An aspartate sits on a loop of the target, just past a strand that ends in glutamate and proline. Its negative charge stands out beside a largely greasy patch, and any binder landing here has to deal with both. The target is an Inhibitor I9 domain-containing protein from Agaricomycetes; domains of this family are best known as inhibitors of subtilisin-like proteases. The binder is a nanobody, a single antibody domain that makes contact mainly through three loops, CDR1 to CDR3. All structures and binding outcomes here are computed, not measured, and they may be wrong.

Target: MSTQSTACIVVFKDHATQDQIDRYAEQINGGGGAVTARYDSVLKGFAATLTASQLQSFQGDDIIQYIEPDQVITIAPPGSDVQ

Starting nanobody: QVQLQESGGGLVQAGGSLRLSCAASGRTFNIIIIGWFRQAPGKEREFVATVPVSSGRTVYADFVKGRFTLSRDNAKNMVYLQMNSLKPEDTAVYYCGALVREYYGTEYTFNDYWGQGTQVTVSS

Structure prediction before any mutation:
């Protein structure tokens, strides 16, 4: 399990309300992650950096359809491997 | 800019099949998620099948139940929806839709792009 944050695209199920989505965004911003962009037309959701704890917790939530890695953000010295 | 153009809709009897095509052009490398959506009269547009470009893992709406298959031809920037065992409830305008990341300097936003839609009508 990595302690690094991970850039992700979080997609919610069609029945998710805007209030529910907003509460997730607030939780992310307040808990060490960051919501970086929002979208609410093709699919409901947002782009965010998630901590490992947030990622594990959210993958189990019924209201979330899926979480897709957007980019792997590696905070390491130049020339280091991802791990 | 991304442009999406659907084709392949039409009238079909229940139990029949149709194959929808979506041609994507423009800045297609910025597409994050692409797929198919539908809107029946008096209803909101709903998700049918999508694929995140990075993972390639297709996701289907529950009502699909294995009847539809999304596929891609990356060399031609085409996305297809093979629709089998069609039911009257599948009657709708089908849209190709894409979520695109667009950069403004070091910041970015997500924008939606839609085709004009193709009518699918399933008669009993």
């Amino acid at each position: 399990m990595s302690t690094q944050s991970t850039a992700c695209i979080v997609v919610f199920k069609d029945h998710a309300t805007q209030d529910q989505i907003d509460r997730y965004a607030e939780q992310i911003n307040g808990g060490g992650g960051a919501v970086t962009a929002r979208y609410d037309s093709v699919l409901k959701g947002f782009a965010a950096t998630l901590t490992a704890s947030q990622l594990q917790s959210f993958q189990g939530d019924d209201i979330i359809q899926y979480i897709e890695p957007d980019q792997v953000i590696t905070i390491a010295p130049p020339g280091s491997d991802v791990q | 800019q991304v442009q999406l153009q659907e084709s392949g809709g039409g009238l079909v009897q229940a139990g029949g099949s149709l194959r929808l095509s979506c041609a994507a052009s423009g800045r297609t490398f910025n597409i994050i998620i692409i797929g198919w959506f539908r809107q029946a009269p008096g209803k909101e547009r709903e998700f049918v099948a999508t694929v995140p470009v990075s993972s390639g893992r297709t996701v289907y709406a529950d009502f699909v139940k294995g009847r539809f298959t999304l596929s891609r031809d990356n060399a031609k920037n085409m996305v297809y929806l093979q629709m089998n065992s069609l039911k009257p409830e599948d009657t709708a305008v089908y849209y190709c839709g894409a979520l695109v990341r667009e950069y403004y300097g070091t910041e970015y936003t997500f924008n939606d792009y839609w085709g004009q839609g193709t009518q699918v009508t399933v008669s009993s």

Residues are numbered sequentially along each chain as shown. The aspartate is target Asp70, and in the starting model binder Arg101 forms a salt bridge with it. Nearby, binder Ile32 packs on target Ile9, Ile33 on Leu43 and Tyr66, and Pro52 on Tyr66 and Glu68. Each variant below is compared with the parent, the best design so far.

Start in CDR3 with Thr106Asp. Binder Thr106 has no steady contact with the target. What does a new negative charge do there?

Prediction: the variant is about as likely to bind as the parent, by the model, so the parent stays. Asp106 also finds no steady contact, which probably explains why the charge matters so little.

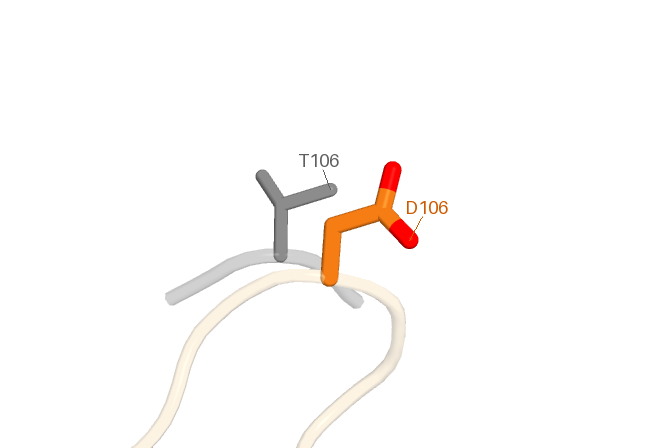
Thr106Asp, with the old side chain in gray and the new one in orange; target residues are drawn in blue in these close-ups, but none is near enough to appear here. Each close-up shows one of several predicted models, with close polar atoms joined by dashes; the discussion ignores those that don't recur across predictions.

Next, Ile32Val in CDR1. Binder Ile32 packs on target Ile9, one greasy side chain against another. Does trimming it slightly matter?

Prediction: by the model, binding is no more and no less likely, and the parent is kept. Val32 still packs on Ile9. Both side chains are greasy and close in size, a likely reason for the tie.

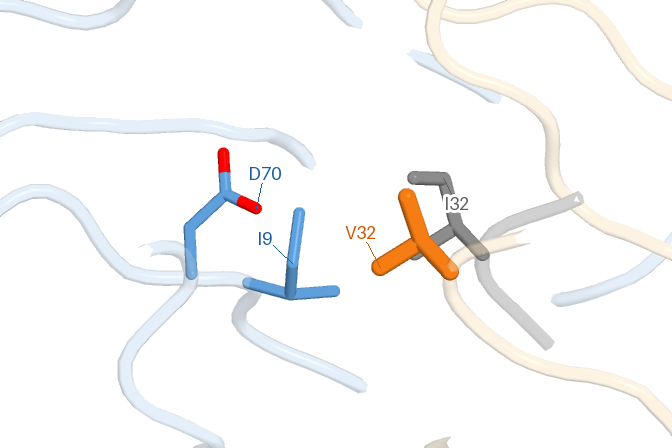
Ile32Val, shown with target Ile9 and Asp70.

Now Phe110Tyr in CDR3. Binder Phe110 packs on target Ile9, Ala37 and Ala47. What if the ring gains a hydroxyl?

Prediction: the model sees no real difference, and the parent stays. Tyr110 keeps all three packing contacts and adds a hydrogen bond to target Asp70, while the pose shifts and binder Ile33 also reaches Ile9. The contacts don't show why the extra bond brings no gain.

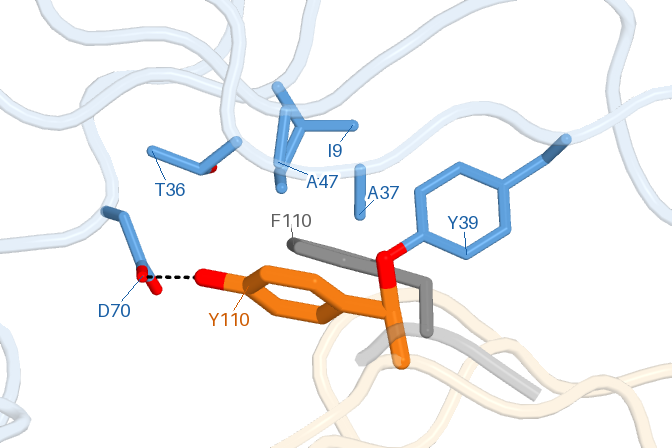
Phe110Tyr, shown with target Ile9, Thr36, Ala37, Tyr39, Ala47 and Asp70.

Two positions along is Asp112Phe. Binder Asp112 hydrogen-bonds to target Ser41 and packs on Ser41 and Val42. Can an aromatic ring stand in for an acid?

Prediction: it is about as likely to bind, by the model, and the parent is unchanged. Phe112 packs on Ser41 and Leu43, and binder Arg45 now packs on Val42. Greasy contact may be making up for the lost hydrogen bond.

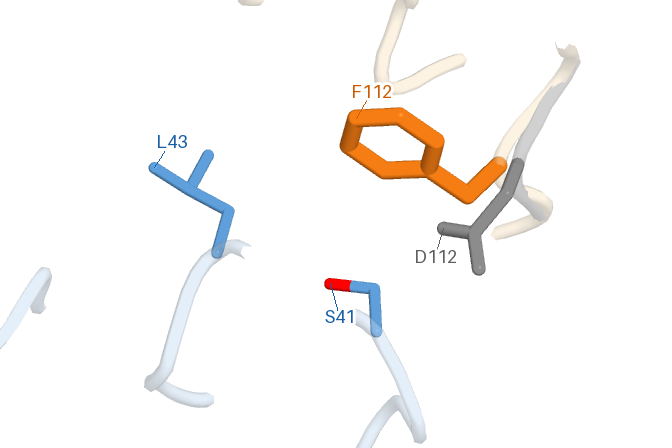
Asp112Phe, shown with target Ser41 and Leu43.

Consider Tyr103Asn, also in CDR3. Binder Tyr103 has no steady contact in this parent. Is its ring missed?

Prediction: the model rates the two about equally likely to bind, so the parent remains. Asn103 makes no steady contact either, which fits the small effect.

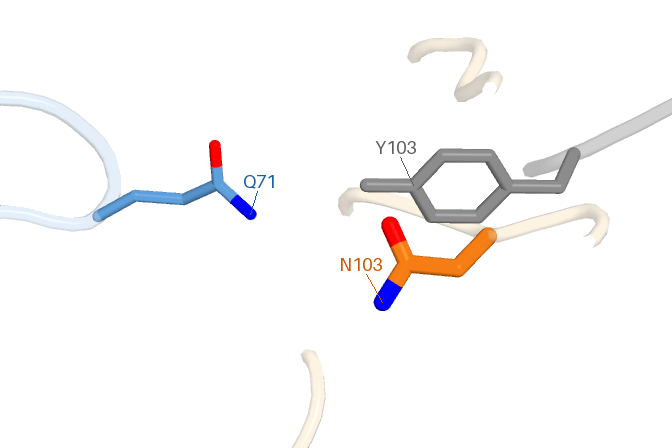
Tyr103Asn, shown with target Gln71.

Back to position 110, this time with Phe110Asp. The ring packed on Ile9, Ala37 and Ala47 gives way to a short, charged side chain. What follows?

Prediction: this variant is more likely to bind, by the model, and becomes the new parent. The pose shifts, and Asp110 hydrogen-bonds to and packs on target Tyr39. Binder Phe37 loses its packing on Leu43, and binder Asp112 now lies near target Asp40, a like charge. The polar partnership with Tyr39 may suit this spot; since Tyr110 also gained a hydrogen bond without benefit, the choice of partner seems to matter.

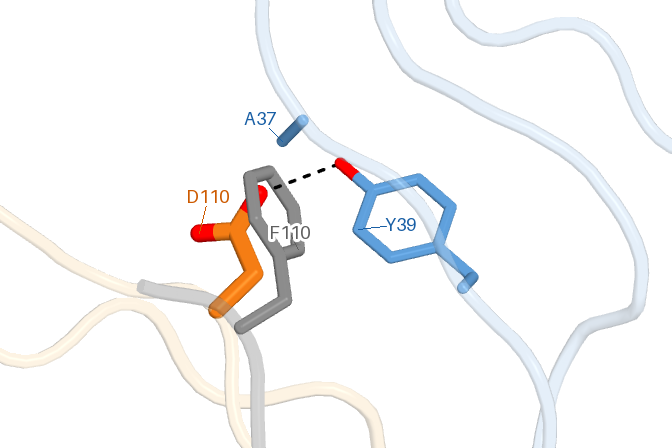
Phe110Asp, shown with target Ala37 and Tyr39.

Ile34Val returns to CDR1. Binder Ile34 has no steady target contact. Does shaving it down change anything?

Prediction: binding is about as likely as before, by the model, and the parent holds. Val34 touches nothing steadily. The pose shifts and Asp112 loses a hydrogen bond to the backbone of target Val42, yet the outcome barely moves, which the contacts don't explain.

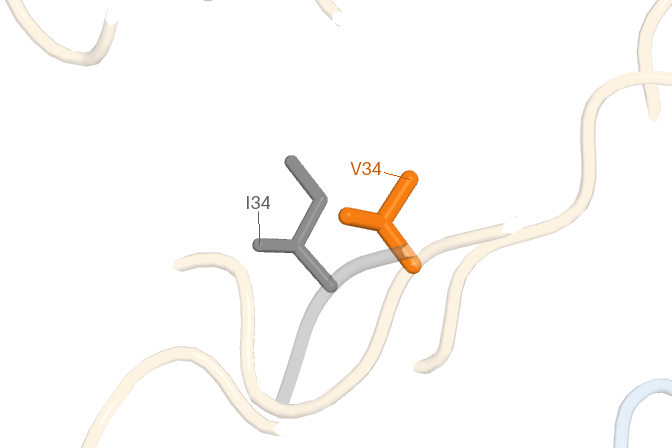
Ile34Val, with no target residue close enough to be drawn.

Its neighbor gives Ile33Tyr. In the current parent, binder Ile33 packs on target Ile9 and Leu43. What does a larger, aromatic side chain do?

Prediction: the model makes this variant more likely to bind, and it takes over as the parent. Tyr33 packs on Val42, Leu43 and Tyr66. The backbones of binder Val53 and Ser54 gain hydrogen bonds to Glu68, while Pro52 and Ser55 lose contacts there and Val59 loses Tyr66. A broad aromatic ring probably covers more of this greasy patch than isoleucine can.

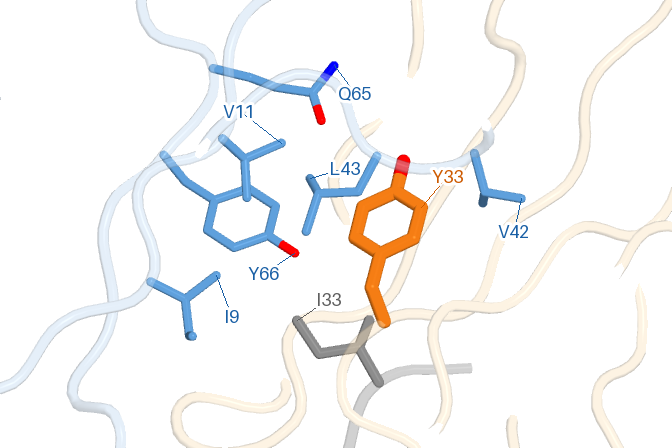
Ile33Tyr, shown with target Ile9, Val11, Val42, Leu43, Gln65 and Tyr66.

Position 112 comes up again with Asp112Leu. Binder Asp112 now packs on Ser41 and Val42. Will a greasy side chain of similar size do?

Prediction: the variant is far less likely to bind, by the model, and the parent stays. The model can't place this binder with any confidence, so there are no new contacts to trust. Leucine can't hydrogen-bond through its side chain, which may hurt here, though Phe112 was tolerated in the starting design.

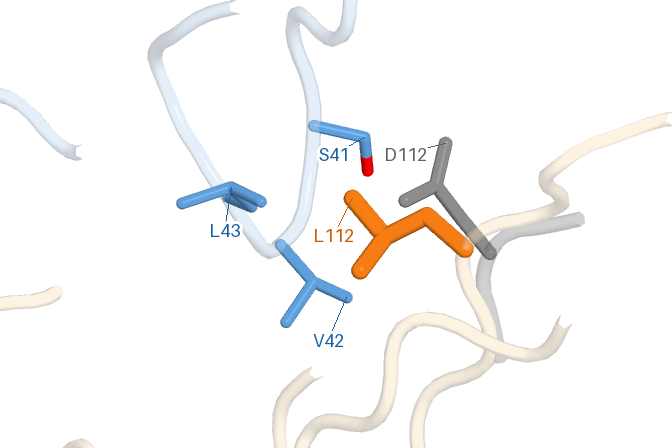
Asp112Leu, laid onto the earlier design's pose, with target Ser41, Val42 and Leu43.

Then Leu99Thr in CDR3. Binder Leu99 packs on target Tyr39 and Leu43. Can a smaller, more polar residue hold that place?

Prediction: there is little to choose between them, by the model, and the parent is retained. Thr99 packs on the same two residues, a plausible reason for the even result.

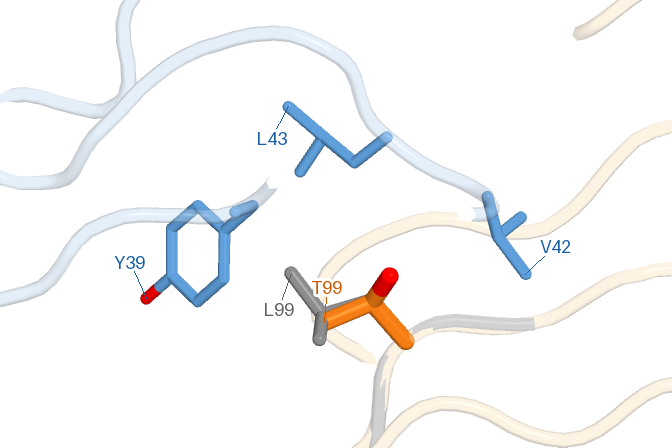
Leu99Thr, shown with target Tyr39, Val42 and Leu43.

The same residue also gives Leu99Ile. The old contacts are again Tyr39 and Leu43, and the new side chain has the same atoms in a different branching. Is that a neutral swap?

Prediction: it is less likely to bind, by the model, so the parent stands. Ile99 keeps both contacts and adds packing on Val42. The contacts don't account for the drop.

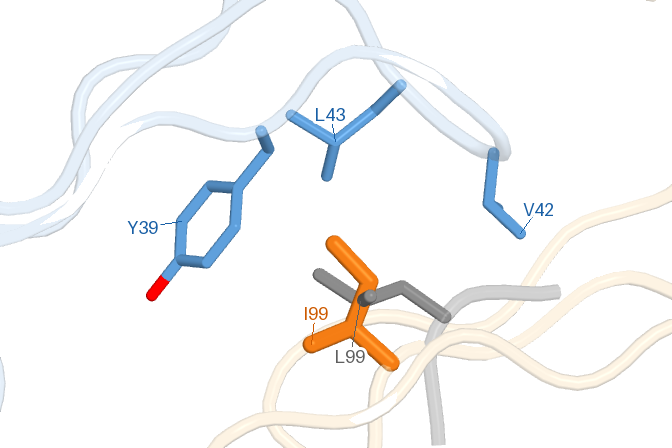
Leu99Ile, shown with target Tyr39, Val42 and Leu43.

Gly97Ala adds a single methyl group in CDR3. Binder Gly97 only grazes target Val42. Does filling that space help or hinder?

Prediction: the model finds this variant less likely to bind, and the parent is kept. Ala97 packs properly on Val42, and Asp112 gains a hydrogen bond to Ser41. On contacts alone it should look better, so the reason lies outside them.

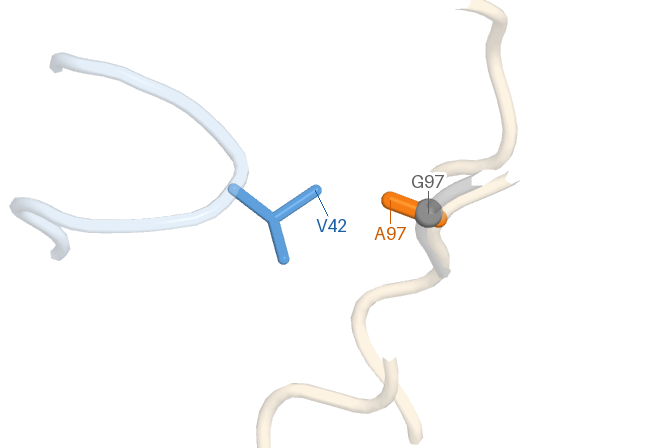
Gly97Ala, shown with target Val42.

Tyr103Trp swaps one aromatic for a bigger one. Binder Tyr103 now lightly touches target Val72. Does the extra bulk count?

Prediction: it is neither more nor less likely to bind in any clear way, by the model, and the parent remains. Trp103 has no steady contact, so its size probably finds little to work on.

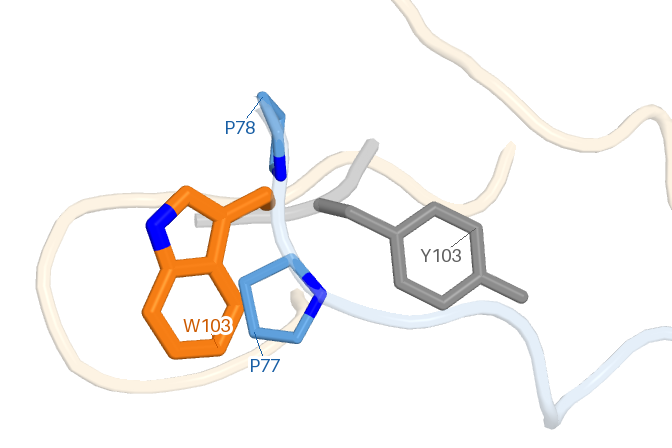
Tyr103Trp, shown with target Pro77 and Pro78.

Ala98Leu enlarges another CDR3 side chain. Binder Ala98 makes only slight contact with target Val42. Can leucine build on it?

Prediction: the model calls it roughly even, and the parent stays. The pose shifts, but Leu98 touches Val42 just as lightly, which fits the flat outcome.

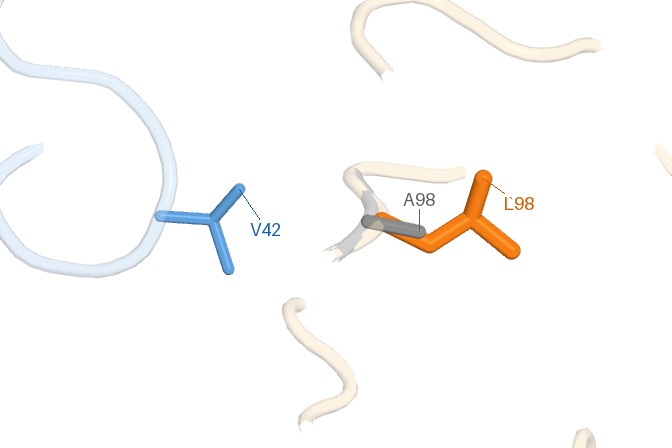
Ala98Leu, shown with target Val42.

Asp112Glu keeps the charge and lengthens the side chain. Binder Asp112 packs on Ser41 and Val42. What does the extra length do?

Prediction: this variant is more likely to bind, by the model, and is the new parent. Glu112's side chain hydrogen-bonds to the backbone of target Asp40, Ser41, Val42 and Leu43, and it packs on Tyr39, Ser41 and Val42. Binder Phe47 gains Asp14 and Trp114 gains Ser41, while Ser55 loses a backbone hydrogen bond to Glu68. The longer acid probably reaches more of the loop, enough to outweigh sitting near the like charge of Asp40.

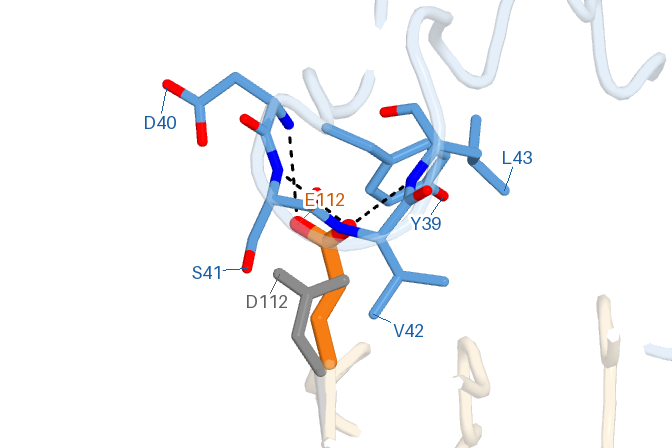
Asp112Glu, shown with target Tyr39, Asp40, Ser41, Val42 and Leu43.

Asn30Gly strips a CDR1 side chain away. Binder Asn30 lightly touches target Val72 and Pro78. Is so slight a contact expendable?

Prediction: the variant is far less likely to bind, by the model, and the parent stays. Gly30 has no steady contact and Phe47 loses Asp14, yet Pro52, Ser54 and Val59 gain contacts with Glu68, Pro69 and Tyr66. Such a mixed exchange doesn't explain so large a fall.

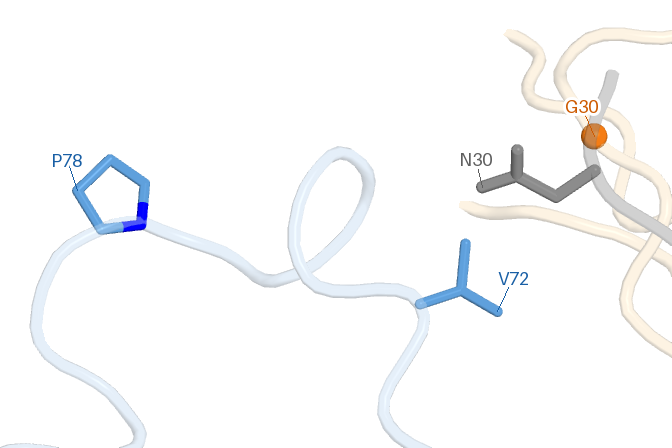
Asn30Gly, shown with target Val72 and Pro78.

In CDR2, Pro52Asn trades a rigid, greasy residue for a polar one. Binder Pro52 packs on target Tyr66. Could asparagine do more with Glu68 nearby?

Prediction: it is much less likely to bind, by the model, and the parent is kept. Asn52 does hydrogen-bond to and pack on Glu68, but the pose shifts: Ile32 loses Ile9, Tyr33 trades Val42 for Ile9, and Phe47 loses Asp14. Losing proline's greasy contact with Tyr66 may cost more than the new bond returns.

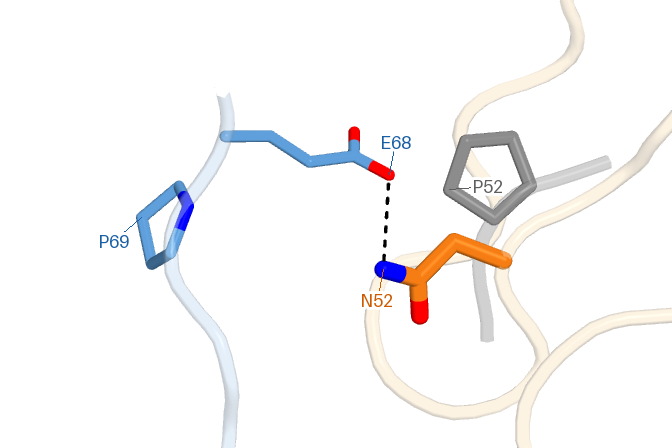
Pro52Asn, shown with target Glu68 and Pro69.

Thr106Asp returns, now in a much-changed parent. Binder Thr106 still has no steady contact. Does the new setting alter the answer?

Prediction: once more the model sees about the same likelihood of binding, and the parent stands. The pose shifts, but Asp106 reaches nothing steadily, in keeping with a position that lies off the interface.

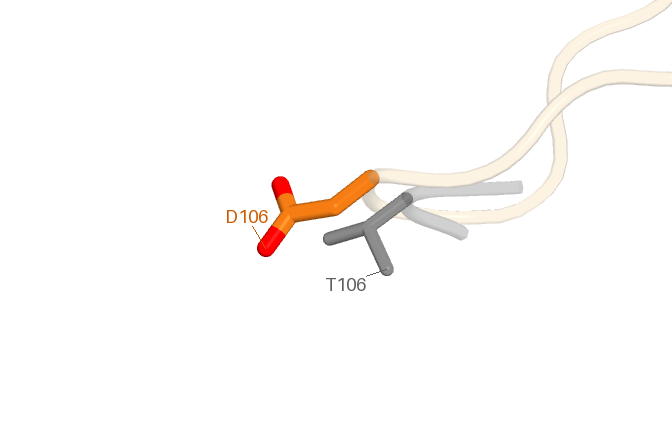
Thr106Asp in the later parent, with no target residue close enough to be drawn.

The best design therefore carries Phe110Asp, Ile33Tyr and Asp112Glu. By the model it is far more likely to bind than the starting nanobody, though its predicted interface earns only moderate confidence.

Final nanobody: QVQLQESGGGLVQAGGSLRLSCAASGRTFNIIYIGWFRQAPGKEREFVATVPVSSGRTVYADFVKGRFTLSRDNAKNMVYLQMNSLKPEDTAVYYCGALVREYYGTEYTDNEYWGQGTQVTVSS

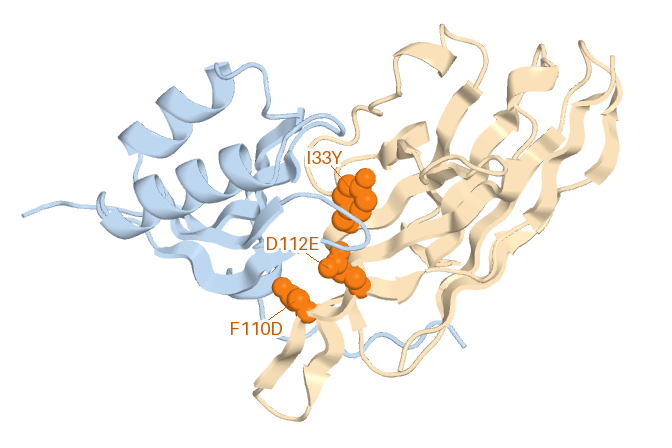
The whole final complex, with the target in pale blue, the binder in pale orange and the side chains that differ from the start as orange spheres.

What does this target want from a binder? The predictions favor an acid at position 112, and glutamate over aspartate, to hydrogen-bond along the backbone of the Asp40 to Leu43 loop. Leucine there is best avoided; phenylalanine was neutral, but only in the starting design. At 110 they favor a short acid facing Tyr39 over an aromatic ring, and at 33 a tyrosine spread across Val42, Leu43 and Tyr66. They also favor keeping Pro52 against Tyr66, as well as Asn30 and Gly97, although the contacts don't say why those last two matter. Position 99 accepts leucine or threonine but not isoleucine. Positions 32, 34, 98, 103 and 106 tolerated the few changes tried, so they offer freedom more than gain. Arg101, paired with Asp70, looks important in the model but was never varied, so its worth remains an expectation. A gained contact is not a promise, either: several variants added contacts and still fared no better, or worse.